The binder in this run, a nanobody, covered a patch of a PAAR repeat-containing protein from the Burkholderia cepacia complex. The patch combined an exposed strand edge, a cluster of aromatic side chains and the start of the chain.

Target: MKRPICVGDATTHGGVVKTASSTFDLDGRKVALLHDVVSCPEHGDNPIMECGEGYSEGGRKWVVHRCRTRCGSQVIASSTGMKIA

Starting nanobody: QVQLQESGGGLVQAGGSLRLSCAASGSISIFASRGWYRQAPGKQRELVAVIVGTRTGYADSVKGRFTISRDNAKNTVYLQMDSLRPEDTAVYYCNANLLSYDSLEYWGQGTQVTVSS

The two are predicted to dock like this:
């Protein structure tokens, strides 16, 4: 399983994950779900369009490392604790 | 191959505590994710707690009452359940994902927890 994405994680366009709609707290930050919003300095706020295969809440799956956003950025998870390959 | 075995379930009064264990046999990477799910009668299975690498996570319904932990020497994951409520009554399943095997997922057979009022 790829590393989960939480509110505050960075994007490859210099934005951040702005919303996290889950009720699941990972080390003090809520996990983002499919269609949660990132900011983007180049393209404005836009939704995350990809998700992982693992955990879900209410039919919306957790967002994981390198899931793409509508504007073409990718969300980048912390590398801590998920250093396998 | 990995096999998971839960233990520690049972009947407990509301406000009480239980400690669930999930022992894994076979090779397990210390960076694999380990988690606990529960399923109450007539309800969908829900994720309760997870360890992903060094990070721990909890559902809001149990945060502050449940604690997930790991003992790597024993290849065992624990769920300490405190301040139990009748709505915590469920079958609890442990789960492991082995990232070195590209999303291989393992489940235990489950252990019943019953919290009486």
């Amino acid at each position: 399983m790829k590393r989960p994405i939480c509110v505050g994680d960075a994007t490859t366009h210099g934005g951040v994950v702005k919303t996290a709609s889950s009720t699941f707290d990972l080390d003090g930050r809520k996990v983002a779900l499919l269609h949660d919003v990132v900011s983007c300095p180049e393209h404005g706020d836009n939704p995350i369009m990809e998700c992982g295969e693992g955990y879900s809440e209410g039919g919306r799956k957790w967002v994981v490392h390198r899931c793409r956003t509508r504007c073409g950025s990718q969300v980048i998870a912390s590398s801590t604790g998920m250093k396998i390959a | 191959q990995v096999q998971l075995q839960e233990s520690g379930g049972g009947l407990v009064q509301a406000g009480g505590s239980l400690r669930l264990s999930c022992a894994a046999s076979g090779s397990i990477s210390i960076f694999a994710s380990r988690g606990w799910y529960r399923q109450a009668p007539g309800k969908q299975r829900e994720l309760v707690a997870v360890i992903v690498g060094t990070r721990t996570g909890y559902a809001d319904s149990v945060k502050g009452r449940f604690t997930i932990s790991r003992d790597n020497a024993k290849n065992t994951v624990y769920l300490q359940m405190d301040s139990l409520r009748p709505e915590d009554t469920a079958v609890y399943y442990c789960n492991a994902n082995l990232l070195s095997y590209d999303s291989l997922e393992y489940w235990g057979q489950g252990t019943q927890v019953t919290v009486s009022s």

All structures and binding effects here came from modelling, and none were measured. Numbering runs sequentially along each chain, without an antibody scheme.

At the start, binder T56, Y58 and D60 made backbone hydrogen bonds with target D27, D25 and T23. Binder Y37, L47 and V50 lay against the aromatic cluster of target F24, Y55 and W62, while binder D60 and K63 formed salt bridges with target K30 and D25.

Round 1 tried T54Q in CDR2, where the threonine grazed target G81. The predicted effect was neutral. Glutamine found no lasting partner, and binder V52 lost touch with target M82, so neither contact seemed important. The starting sequence remained the best design so far.

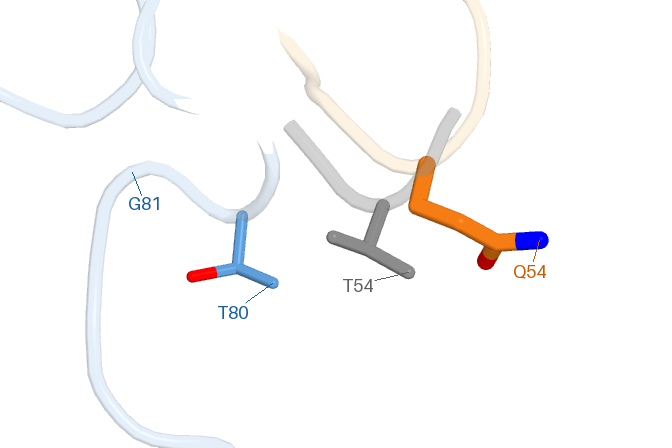
T54Q near target T80 and G81, with the old side chain in gray, the new one in orange and target residues in blue. Each close-up shows one of several predicted models, with close polar atoms joined by dashes; the text counts only contacts that most of the models share.

Round 2 combined S29G and G53L with Y58E. Binder S29 had no steady contact, G53 brushed target M82, and Y58 paired its backbone with target D25. The set was computed to be unfavorable and was dropped. No reliable binding pose emerged. A glutamate beside the acidic D25 may have been repelled, but the three effects could not be separated.

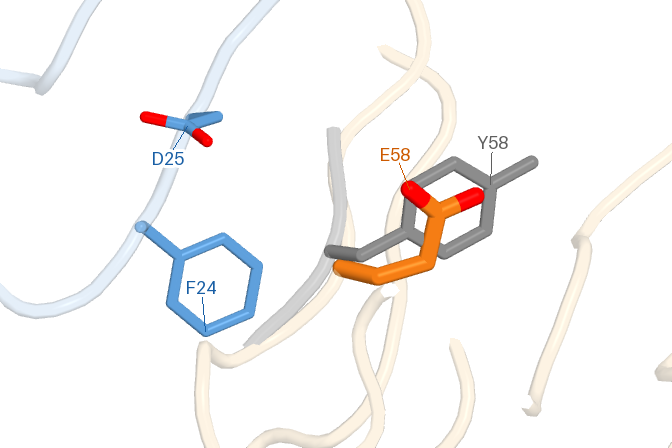
Y58E beside target F24 and D25.

In round 3, F31L replaced a CDR1 phenylalanine that only skimmed target I84. Predicted binding was essentially unchanged, so F31 stayed. Leucine made no steady contact and the binder V52 contact with target M82 disappeared, suggesting that this rim contributed little.

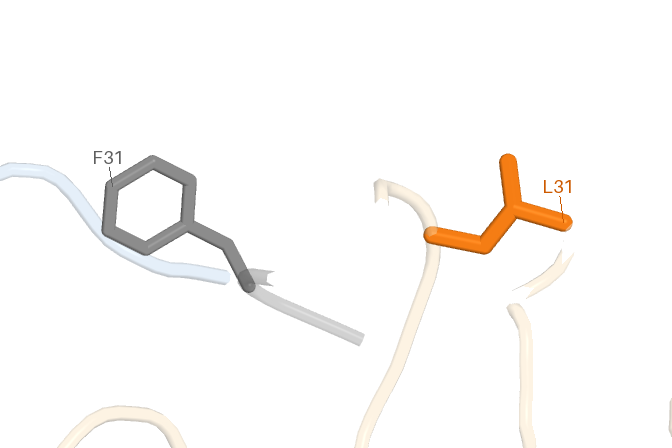
F31L, with the old binder laid onto the new pose and no target residue close enough to draw.

Round 4 tested L99T in CDR3, where leucine rested on target M1. This was computed to be neutral and was not kept. Threonine hardly reached M1, so that hydrophobic contact was apparently dispensable.

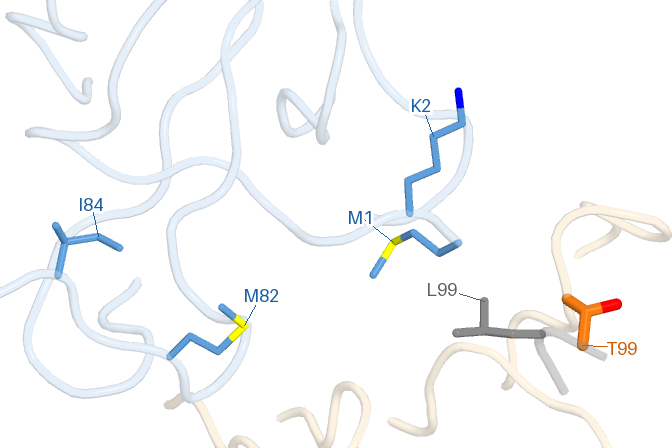
L99T with target M1, K2, M82 and I84.

Round 5 made G53D, at the CDR2 glycine that brushed target M82. The result was a predicted gain, and it became the best design so far. Aspartate lightly touched target R3, while binder V52 left target M82. Attraction to the arginine may have helped, though no salt bridge appeared.

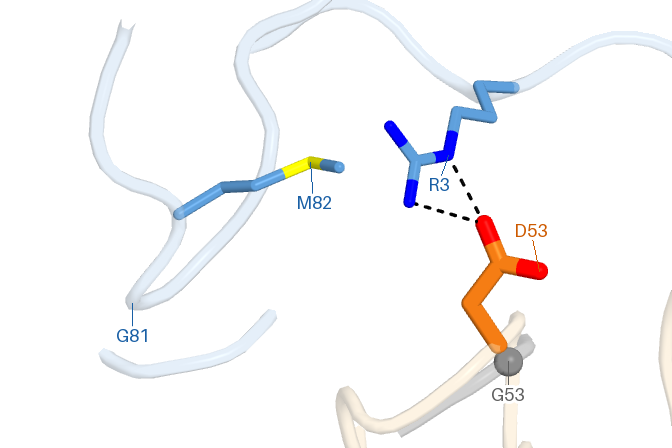
G53D near target R3, G81 and M82.

Next door, round 6 applied V52I to a valine that sat against target M1 and P4. A large predicted gain followed, and the mutation was carried forward. Isoleucine packed against P4 without adding a partner, so the contacts alone did not explain the size of the effect. Its extra carbon may have filled the space better while preserving valine's beta branching, which suits an extended backbone.

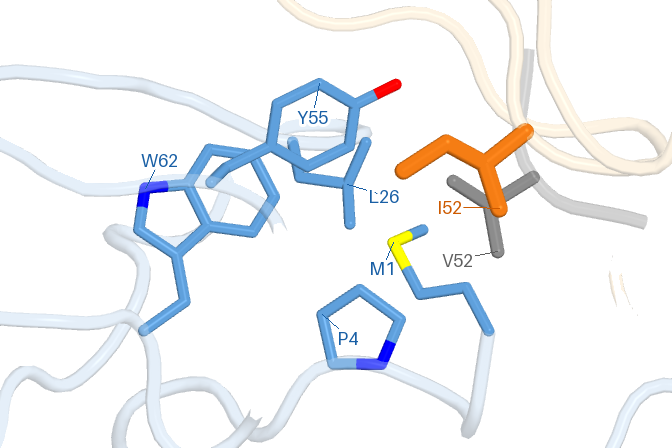
V52I among target M1, P4, L26, Y55 and W62.

Round 7 exchanged that isoleucine, resting on target P4, for its isomer with I52L. The swap was computed to be unfavorable, and I52 stayed. Leucine actually reached more of the target, touching M1, P4 and L26. Since it branches farther from the backbone, shape probably mattered more here than breadth of contact.

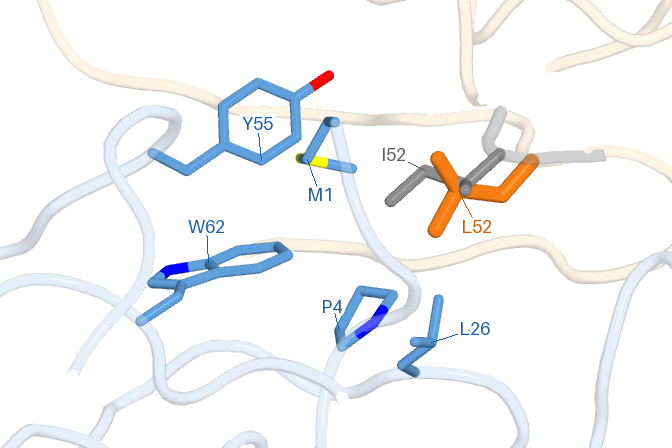
I52L among target M1, P4, L26, Y55 and W62.

Round 8 tried R34M at a CDR1 position with no steady target contact. It brought a predicted gain and was kept. Methionine made no steady contact either, leaving the interface without an explanation. Better packing within the nanobody was one possibility.

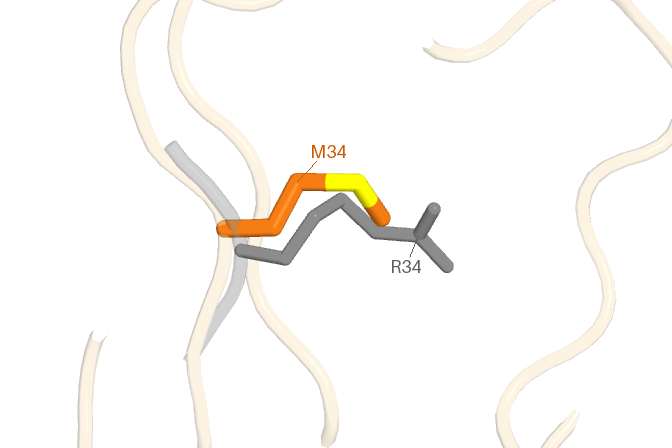
R34M, with no target residue close enough to draw.

Round 9 changed A32N, R55T and S103R together. Binder A32 had grazed target M1, and S103 had grazed target E53. Binder R55 had lain on target L26 and D27, forming a salt bridge with D27 but sitting near the like charge of target R29.

The trio was computed to be favorable and became the best design so far. Binder N32 hydrogen bonded to the backbone of target M1, and R103 packed against target E53 and bonded to its backbone. Binder T55 kept the packing but shed both the salt bridge and the nearby like charge, while T56 lost one of its hydrogen bonds to target D27. New polar anchors and reduced repulsion were both plausible reasons, but no mutation could be credited alone.

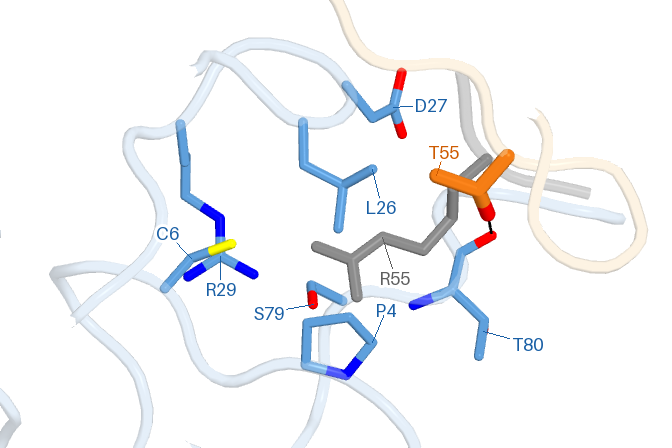
R55T near target L26, D27 and R29.

In round 10, A59Y enlarged a CDR2 alanine that lay against target F24. This produced a large predicted loss and was discarded. Tyrosine touched target T23 as well as F24. So close to the paired backbones, its ring probably crowded a close fit.

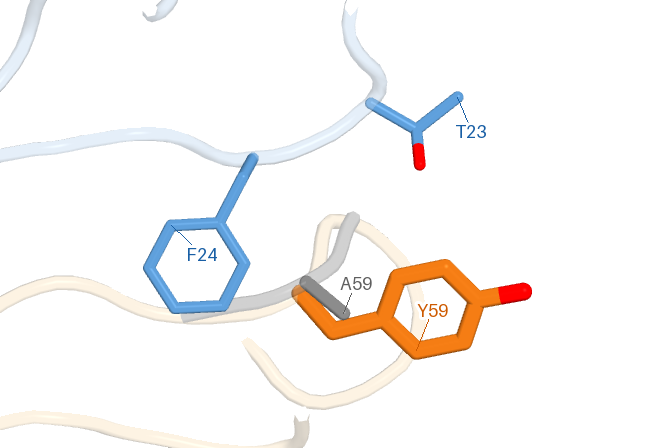
A59Y against target T23 and F24.

Round 11 tested N95Y at the base of CDR3, where asparagine just reached target Y55. It was computed to be unfavorable, so N95 remained. The tyrosine and binder S33 both packed on target Y55, and binder L104 replaced R103 in packing against target E53. The added bulk may have shifted CDR3 into a poorer arrangement.

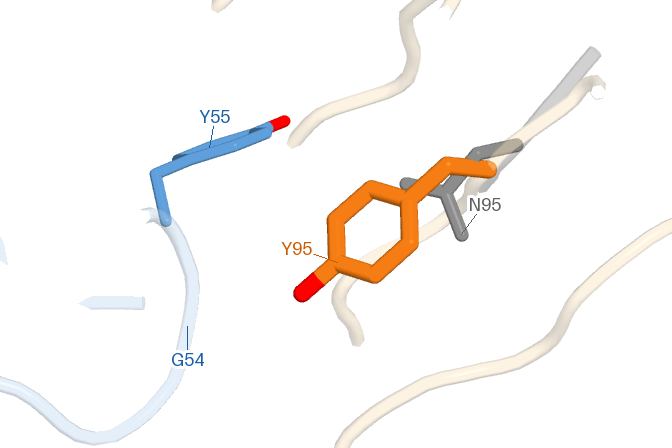
N95Y near target G54 and Y55.

Round 12 combined T55S, A59Y and N95M. The outgoing binder residues had touched target L26 and D27, target F24, and, faintly, target Y55, respectively. The combination gave a predicted loss and was set aside. Serine hydrogen bonded to target R3 and D27 and stayed on L26, tyrosine again met T23 and F24, and methionine packed on Y55. Binder T56 also regained its bond to target D27. A59Y was the likeliest liability, given its solo result, and the other changes may have partly offset it.

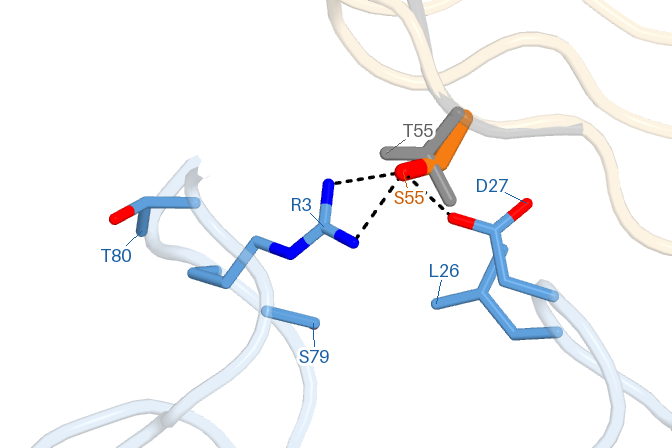
T55S near target R3, L26 and D27.

Round 13 brought S33A, Y101E and D102E. Binder S33 touched target M1 and hydrogen bonded to target Y55, while the CDR3 pair had no steady contacts. There was no clear predicted change, and the set was not adopted. Alanine kept the M1 contact without the hydrogen bond, and E101 found no partner. Binder E102 packed on target M1 and K2 and bonded to the K2 backbone, while R103 gained a salt bridge with target E53. These changes may have cancelled out, or each may have mattered little.

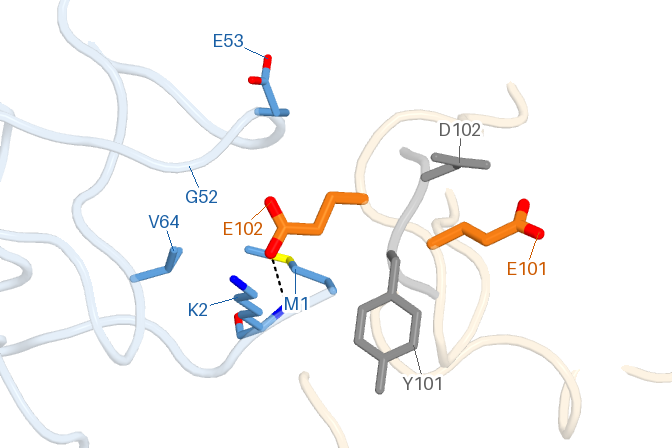
D102E and Y101E near target M1, K2 and E53, with the old binder laid onto the new pose.

Round 14 grouped V50L, T56E and L99V. Binder V50 sat on target F24 and Y55, T56 paired its backbone with target D27, and L99 rested on target M1. Together they were computed to be unfavorable and were dropped. Leucine additionally reached target W62, glutamate preserved the backbone bond, and valine scarcely met M1. Because shortening binder residue 99 had been tolerated earlier, crowding at 50 or an acid near target D27 seemed likelier causes, though neither was isolated.

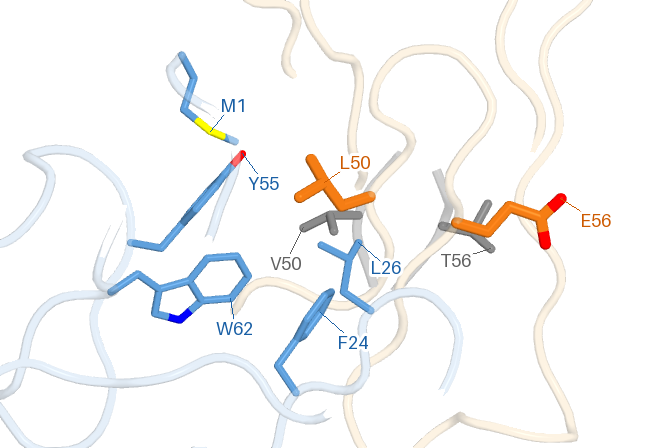
V50L and T56E, with target F24, L26, Y55 and W62.

Round 15 tried D53L, on a binder aspartate that by then had no steady target contact. A predicted loss resulted, and D53 was retained. Leucine packed on target M82 and I84, while binder R103 stopped packing on target E53. Aspartate may have suited the loop or the nearby positive charge better than either glycine or leucine.

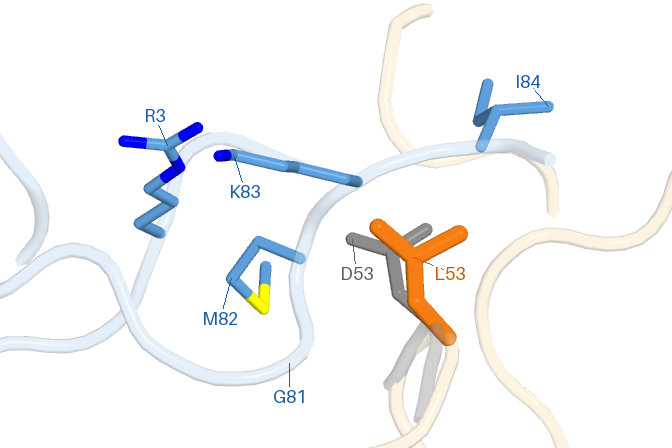
D53L near target R3, M82 and I84.

In round 16, S33W replaced the serine that touched target M1 and hydrogen bonded to target Y55. The mutation was computed to be unfavorable and was left out. Tryptophan packed on target M1 and W62, and binder L47 gained a backbone hydrogen bond with target Y55. However, binder V50 lost its packing on Y55, as did R103 on target E53. The large ring probably disturbed the aromatic cluster's fit.

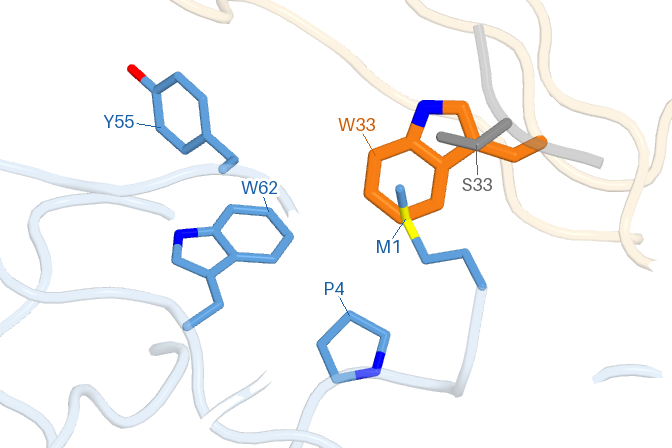
S33W among target M1, P4, Y55 and W62.

Round 17 tested N32Y, at the asparagine bonded to the backbone of target M1. It gave a predicted loss, so N32 stayed. Tyrosine packed on M1 without the hydrogen bond, suggesting that bulk could not replace that polar contact.

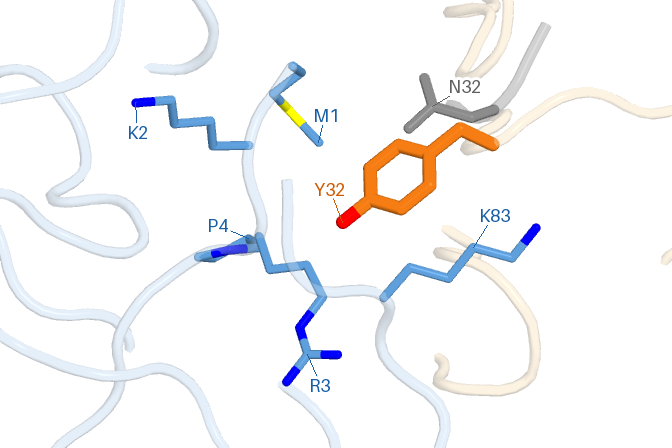
N32Y near target M1, K2, R3 and P4.

Round 18 made a subtler change, N32D, to the same partner of target M1. This too was computed to be unfavorable and was not kept. Aspartate touched M1 but made no hydrogen bond. It has nearly asparagine's shape but lacks the amide NH2, so the site probably needed a donor for a backbone carbonyl.

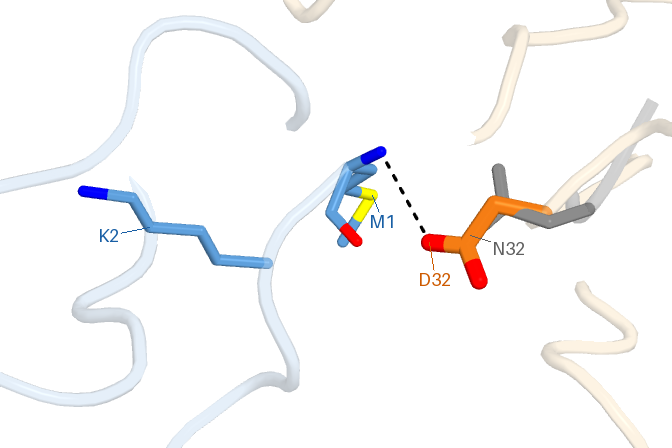
N32D beside target M1 and K2.

Round 19 applied V50D to the valine lying on target F24 and Y55. The predicted loss was large, and V50 was retained. The complex no longer had a dependable pose, probably because burying a charge against aromatic rings costs hydration without supplying a partner.

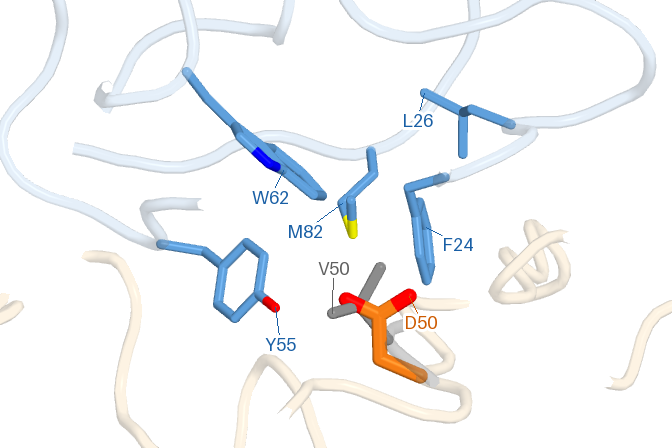
V50D with target F24, L26, Y55 and W62.

The overall best was the round 9 design, carrying A32N, R34M, V52I, G53D, R55T and S103R. It showed a large predicted gain over the start, with a confidently modelled interface.

Final nanobody: QVQLQESGGGLVQAGGSLRLSCAASGSISIFNSMGWYRQAPGKQRELVAVIIDTTTGYADSVKGRFTISRDNAKNTVYLQMDSLRPEDTAVYYCNANLLSYDRLEYWGQGTQVTVSS

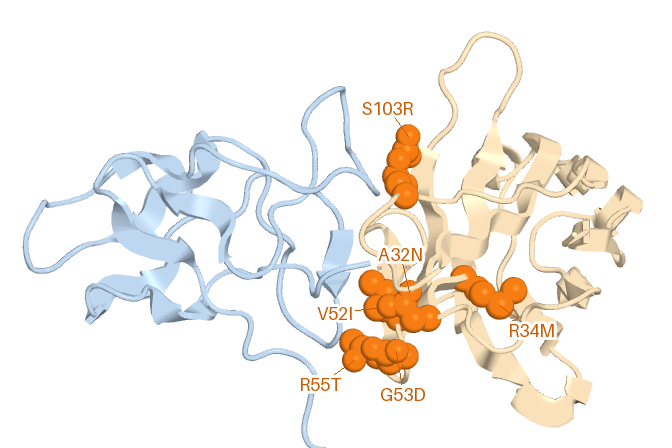
The final complex, with the target in pale blue, the binder in pale orange and side chains that differ from the start as orange spheres.

For this target, the predictions favored backbone pairing with its T23, D25 and D27, supported by salt bridges from binder D60 and K63. They favored hydrophobic cover of the target's aromatic cluster by binder Y37, L47 and V50, a small alanine at 59, and isoleucine at 52 against target P4. Around that core, they preferred a hydrogen bond donor at binder 32, aspartate at 53 and methionine at 34. Binder T55 and R103 fitted well, though their benefit was seen only as part of a group.

Binder positions 31, 54 and 99 tolerated the single mutations tried. The predictions argued against a charge at 50, leucine at 52 or 53, aspartate at 32, and large rings at 32, 33, 59 or 95, even where those side chains touched more of the target.